Biochemist: Which surface of the target does this minibinder cover? The target is intraflagellar transport protein 122 homolog from Dreissena polymorpha, possibly a single domain of it.

Target: MLLCFAVWKCAVSPTGDRLYITDNWHDKLLTLAREGTLLATYTDPALWRPVGLHVTPAGQVLVCGAWSDTVLQVGWKGKSKLATLATREDGVSDPESVYYSSTTSSIIVGQRWDNNILVYRVE

Starting binder, 93 residues: SHLREVKFNLQQEEDTLKINALDENGYEVEIKIIAEEFSAELIEKIIETITEVFFDLPEEEKVEALKEDLTELSKEYAKENGGLGFTVKAEAQ

Here is the predicted structure of the unmutated complex.
Amino acid sequence: MLLCFAVWKCAVSPTGDRLYITDNWHDKLLTLAREGTLLATYTDPALWRPVGLHVTPAGQVLVCGAWSDTVLQVGWKGKSKLATLATREDGVSDPESVYYSSTTSSIIVGQRWDNNILVYRVE
Amino acid sequence: SHLREVKFNLQQEEDTLKINALDENGYEVEIKIIAEEFSAELIEKIIETITEVFFDLPEEEKVEALKEDLTELSKEYAKENGGLGFTVKAEAQ
């Protein structure tokens, strides 16, 4: 059986024991063990053409759905959505990058087609 | 929960970076930074500094705090790079 996926971004867990990969073509977030074993495949209607991927120092997994206009938090095991952090109603449009700033306690979202940076904090 | 936001529009021409920062209530400030070059690290620090002001201070204090905080960042920048800091201008829109 041939497994085919297109790697767009990868990020390593803080302990180095997990690798997270966005499979842009198949709308998936993959979680692999250090030795390469596939641990989880995550799919969600709110995760379409995933691109931006960031693992925080606390091990939180953040992923952008570029075509779904979403920023999601996925559990560290890579199996469930813990939160929808931002959507199109919040101004997100074709998000390309995401990261967490501990300085401002916020997520920072870069967008593909404009000179805009979006910053969100839940209080 | 309550979602706070700041939207940044960035326009760069040679030595000038113009940043328009807009909060969830429609309050907007235009910031101009003049520097010899803009590294990704410098831009990131500028954005975080502005974000902190927008999230943590009342509207009437933001412009003066931006000037103060970005001037302090400019001093740190000059120290690390052995030269002059960058120029900061900020104005409510």

Structural biologist: It covers a sheet's edge and adjoining face. The binder's first strand pairs with the target's backbone from Asn115 to Glu123, while its first helix lies across target Tyr99, Ser101, Thr104, Ile117, Val119 and Arg121. Every structure and outcome here is a computed prediction, with nothing measured experimentally.

Biochemist: Call the best design so far the parent sequence. How does the variant L3N/T51Q compare?

Structural biologist: It underperforms badly in silico. In the parent, binder strand residue Leu3 rests against target Tyr120, and helix residue Thr51 against target Thr104. The variant has no reliable placement, so neither swap can be singled out.

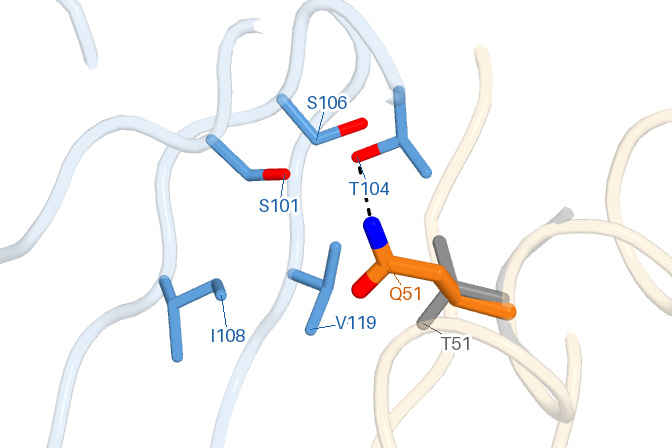
T51Q near target Thr104 and Val119, with the old side chain gray, the new one orange and target residues blue. Here and below, any dashes link polar atoms that lie close in one sampled model; a bond that most other predictions lack is treated as absent in the text.

Biochemist: What about E5D?

Structural biologist: Binding is less likely, by the model. The shorter Asp5 still touches target Tyr120, but binder His2 and Arg4 lose their hold on target Glu123, suggesting a loosened strand end.

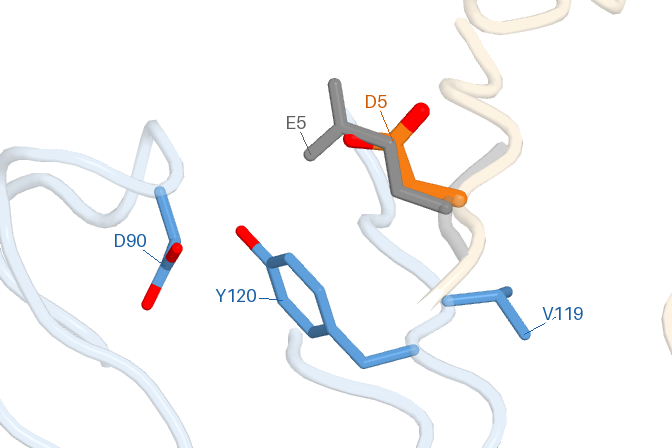
E5D beside target Asp90 and Tyr120.

Biochemist: And D56Y, on the helix?

Structural biologist: It roughly ties in silico, so Asp56 stays. A salt bridge to target Arg121 gives way to glancing contact with Arg121 and Thr104. The binder's helix gains packing elsewhere while its strand loses contacts, and these may cancel.

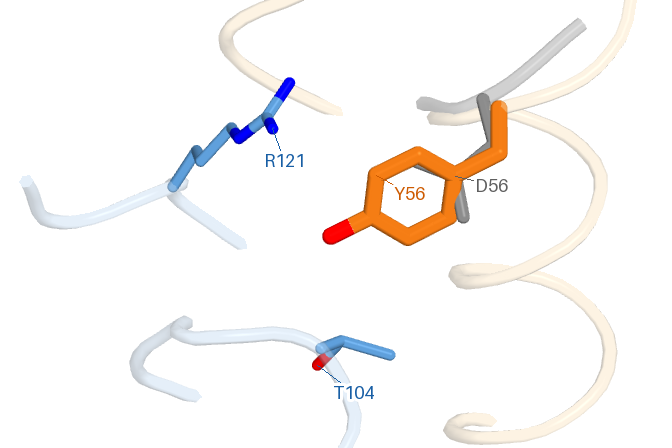
D56Y beside target Thr104 and Arg121.

Biochemist: How does F8H/N9E fare?

Structural biologist: It is far less likely to bind, by the model. Binder Phe8 normally covers target Ile117 and Val119, and Asn9 hydrogen-bonds to target Asn116. Histidine may suit that greasy patch poorly, but the variant's position is too uncertain to tell.

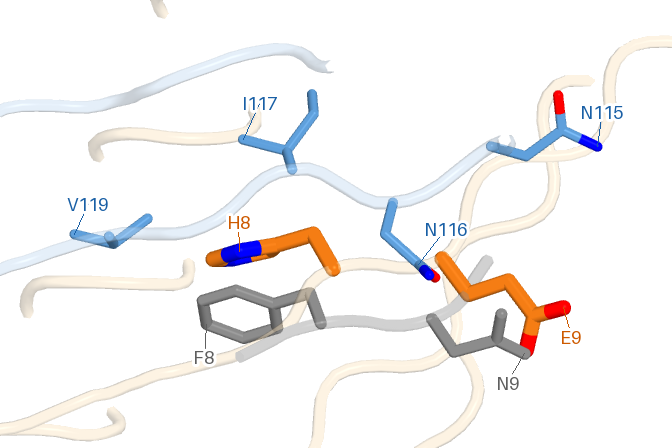
F8H/N9E near target Asn116, Ile117 and Val119.

Biochemist: What happens with L3V/E5P?

Structural biologist: It falls far behind in silico, with no dependable pose. Both original side chains lean on target Tyr120. Valine has less reach than leucine, and proline lacks a backbone NH and tends to distort strands, so either could contribute.

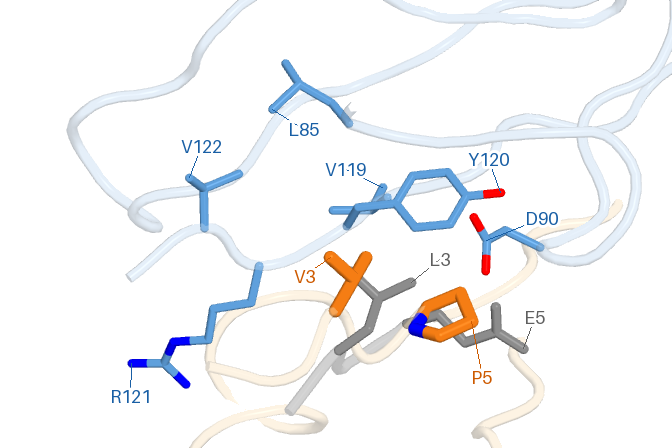
L3V/E5P near target Asp90, Tyr120 and Val122.

Biochemist: And N9D?

Structural biologist: That underperforms in silico, and the binding arrangement becomes uncertain. Aspartate matches asparagine in size but is charged and cannot donate a side-chain hydrogen bond, which the contact with target Asn116 may require.

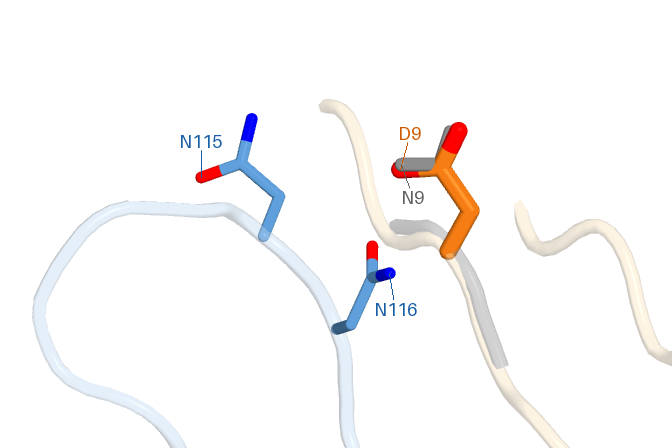
N9D beside target Asn115 and Asn116.

Biochemist: What does N9M/E44H do?

Structural biologist: By the model, it makes binding much less likely. The parent hydrogen-bonds to target Asn116 through Asn9, and to target Tyr99 through helix residue Glu44. Methionine cannot replace the amide's bonding, though without a trustworthy complex the blame stays unassigned.

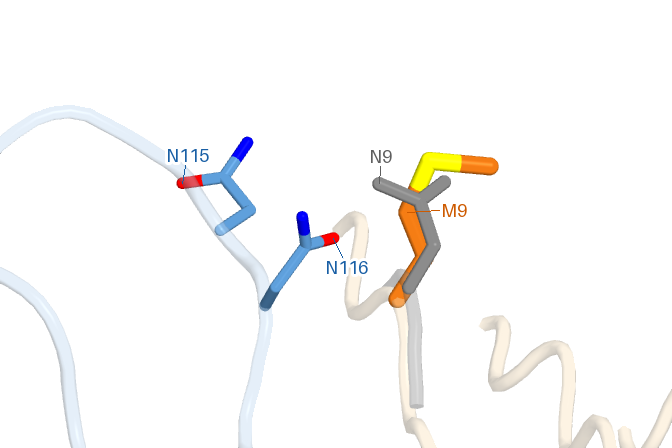
N9M beside target Asn115 and Asn116.

Biochemist: How about T51I/F55K?

Structural biologist: This pair underperforms heavily in silico and finds no convincing position. In the parent's helix, Thr51 meets target Thr104, and Phe55 lies over target Val119 and Arg121. Lysine would put positive charge near that arginine, a plausible but unisolated cause.

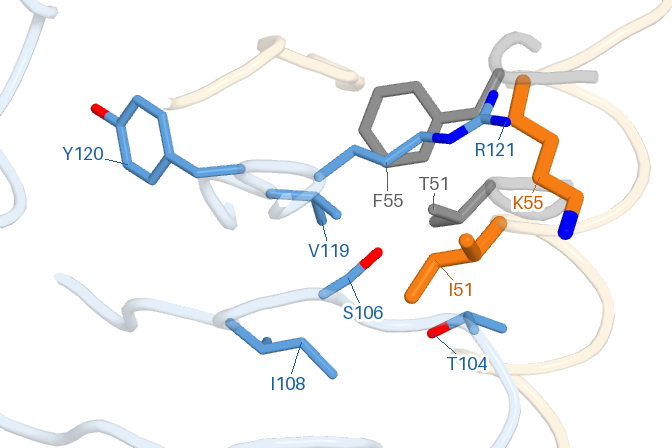
T51I/F55K near target Thr104, Val119 and Arg121.

Biochemist: And E44Y/E48Y?

Structural biologist: It is much less likely to bind, by the model. The original glutamates hydrogen-bond to target Tyr99 and Ser101, respectively. Two rings might crowd that face, but the variant's own contacts are unresolved.

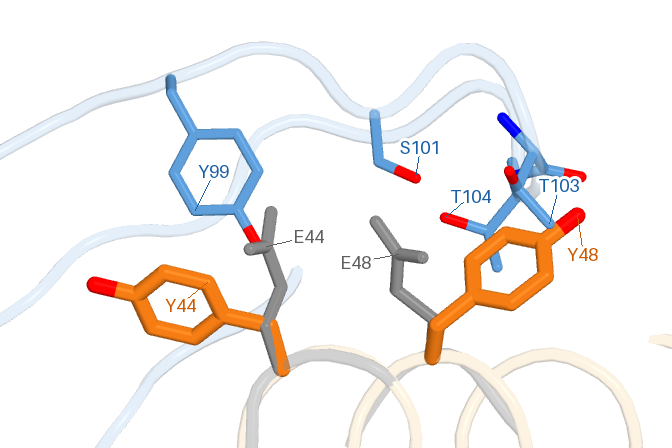
E44Y/E48Y laid onto the parent's pose, near target Tyr99, Ser101 and Thr104.

Biochemist: What comes of N9E/L10V?

Structural biologist: It strongly underperforms in silico, leaving no clear pose. Beside Asn9's bond to target Asn116, binder Leu10 pairs with target Asn115 through the backbone and touches Ile117. Losing the amide or shortening the leucine could unsettle this end of the pairing.

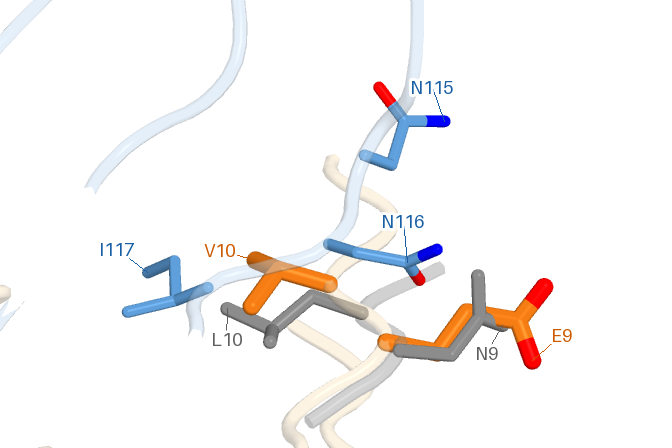
N9E/L10V near target Asn115, Asn116 and Ile117.

Biochemist: How does V6I/K7L compare?

Structural biologist: The model rates it far less likely to bind. Binder Val6 pairs with the backbone of target Val119, and Lys7 lies against target Leu118. The variant cannot be placed with confidence, and those contacts don't explain why.

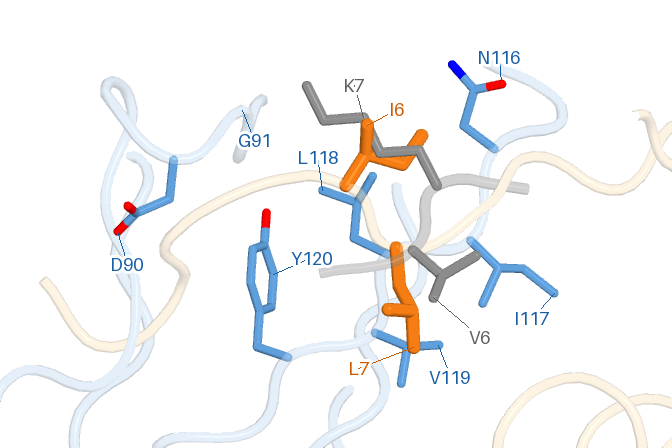
V6I/K7L laid onto the parent's pose, near target Leu118 and Val119.

Biochemist: What about E5K/V6L?

Structural biologist: It greatly outperforms in silico and becomes the parent sequence. Lys5 keeps the contact with target Tyr120 and adds packing and a salt bridge with target Asp90. Leu6 preserves the backbone bond to target Val119, and binder Lys7 now reaches target Asn116. Replacing an acid with a base near Asp90 looks helpful, although the swaps aren't separated.

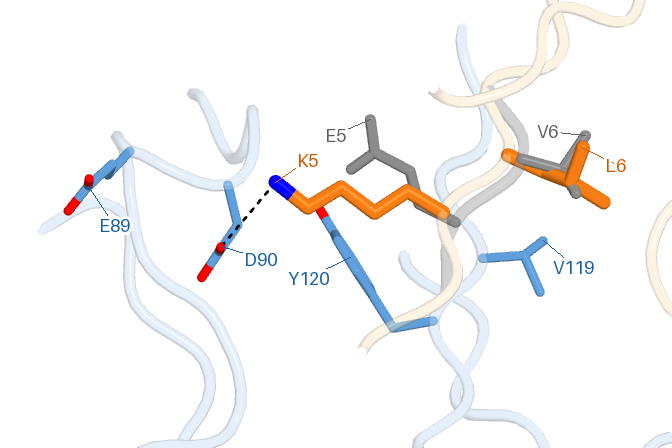
E5K/V6L near target Asp90, Val119 and Tyr120.

Biochemist: And F8L on that background?

Structural biologist: Binding is more likely, by the model, so the swap is kept. Leu8 retains the backbone bond to target Ile117 but gives up the ring's packing against Ile117 and Val119. Meanwhile, binder Leu6 settles onto Val119, and Glu48 touches target Thr103. Perhaps the smaller side chain lets its neighbors fit closer.

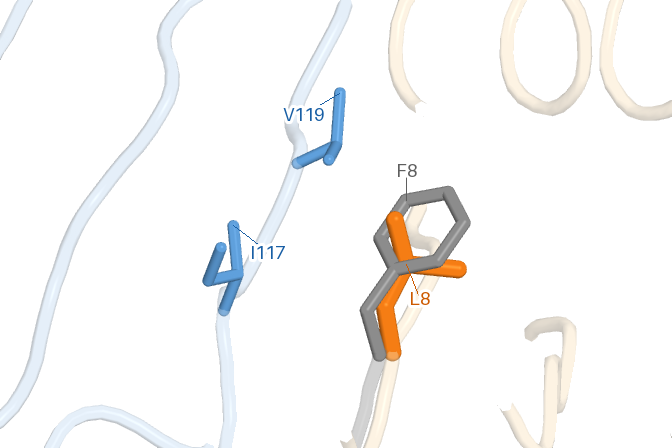
F8L beside target Ile117 and Val119.

Biochemist: What does L3R/F55Y do?

Structural biologist: It underperforms by a wide margin in silico. Leu3 lies against target Asp90 and Tyr120 in this parent. Arg3 keeps Tyr120, forms a salt bridge with Asp90 and bonds to the target backbone at Leu85 and Arg121. Tyr55 stays against Arg121 and bonds to target Ser106, but loses Phe55's Val119 packing and backbone bond to Arg121. Binder His2 and Arg4 also release target Glu123, so the new polar contacts apparently don't repay the losses.

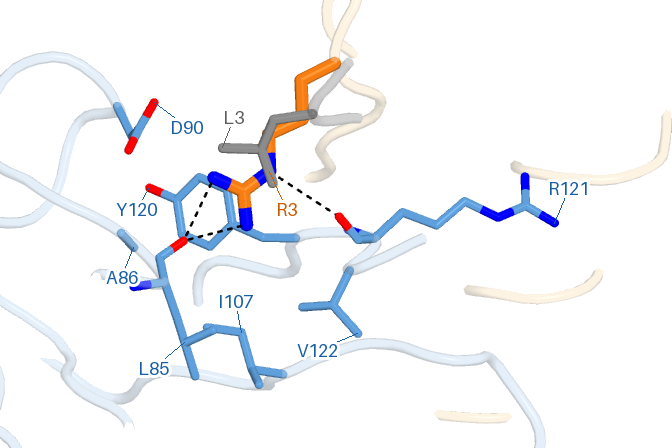
L3R near target Leu85, Asp90, Tyr120 and Arg121.

Biochemist: How does H2K/E44M fare?

Structural biologist: It outperforms the parent in silico, and both swaps carry forward. Lys2 keeps histidine's backbone bond to target Glu123. Where Glu44 only grazes target Tyr99 in the parent, Met44 nestles against Tyr99 and Ile108. Binder Glu48 also shifts its packing from target Thr103 to Ser101. Methionine plausibly suits that hydrophobic patch, though Lys2 may contribute.

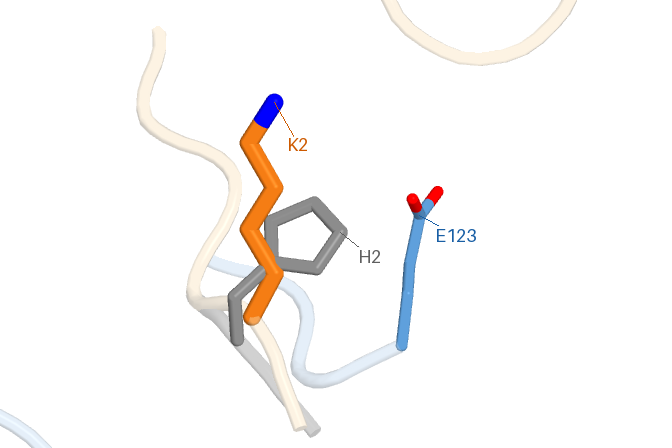
H2K beside target Glu123.

Biochemist: And L3F/E48R?

Structural biologist: That variant is far less likely to bind, by the model. Like leucine, Phe3 touches target Asp90, Tyr120 and Val122. Arg48 trades glutamate's hydrogen bond to target Ser101, and its packing there and at Thr104, for contact with Thr103. The binder also loses Lys5's salt bridge, Leu6's packing with target Val119 and Met44's with Tyr99. Added bulk may shift both strand and helix.

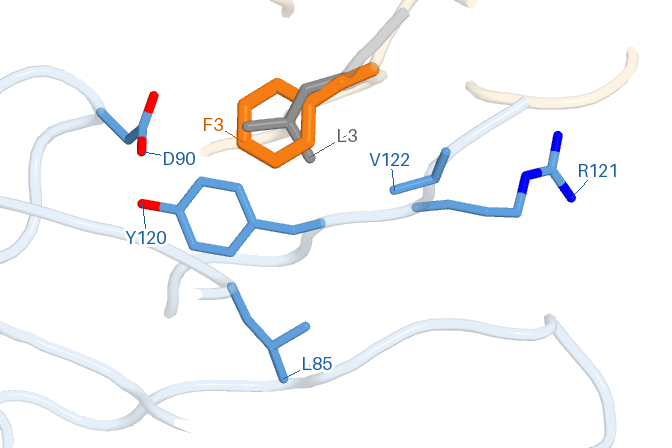
L3F near target Asp90, Tyr120 and Val122.

Biochemist: What about S1F/K5W?

Structural biologist: In silico, it underperforms severely. Ser1, at the binder's tip, brushes target Val122 and Glu123, whereas Phe1 finds no lasting contact. Trp5 keeps target Tyr120 but loses Asp90, salt bridge included. Binder Lys2's backbone bond and Arg4's packing with target Glu123 also go. This fits a role for Lys5's charge without isolating it.

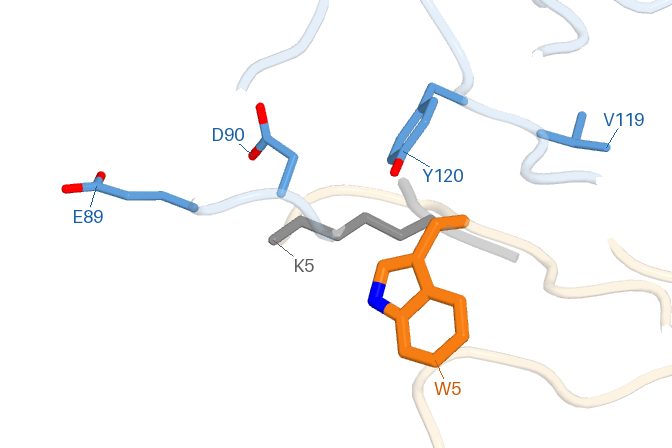
K5W near target Asp90 and Tyr120.

Biochemist: Which design ranks highest overall?

Structural biologist: The one carrying H2K/E5K/V6L/F8L/E44M. By the model, it is far more likely to bind than the start, and its interface is confidently predicted.

Its sequence: SKLRKLKLNLQQEEDTLKINALDENGYEVEIKIIAEEFSAELIMKIIETITEVFFDLPEEEKVEALKEDLTELSKEYAKENGGLGFTVKAEAQ

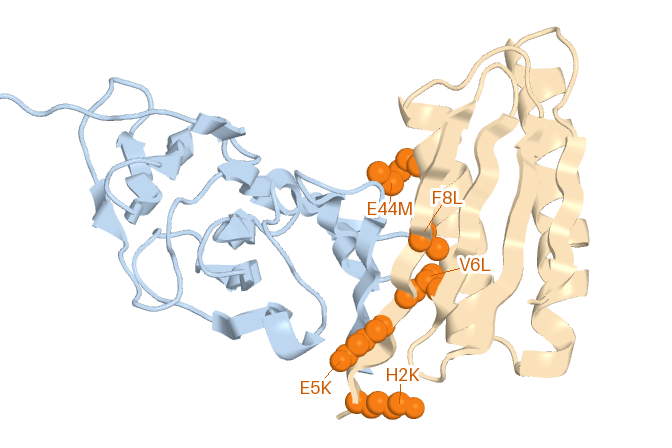
The whole final complex, with the target pale blue, the binder pale orange and side chains that differ from the start as orange spheres.

Biochemist: So what does this target want from a binder?

Structural biologist: The predictions favor a strand paired from target Asn115 to Glu123 through the backbones of binder positions 2, 4, 6, 8 and 10. Along it, they favor positive Lys5 and Arg4 facing target Asp90 and Glu123, and a neutral amide, Asn9, facing target Asn116. Leucines at 3, 6 and 10 cover target Tyr120, Val119 and Ile117, and leucine is preferred over phenylalanine at 8.

On the helix, the favored design places hydrophobic Met44 against target Tyr99 and Ile108, Ile47 against Ile117, and Phe55 over Val119 and Arg121. Binder Glu48 hydrogen-bonds to target Ser101, and compact Thr51 meets Thr104. Position 56 seems more forgiving.

The predictions argue against aspartate at binder position 5 or 9. More tentatively, since these swaps come in pairs, they disfavor proline in the strand, replacing Leu3 or Phe55, and bulky residues at 48.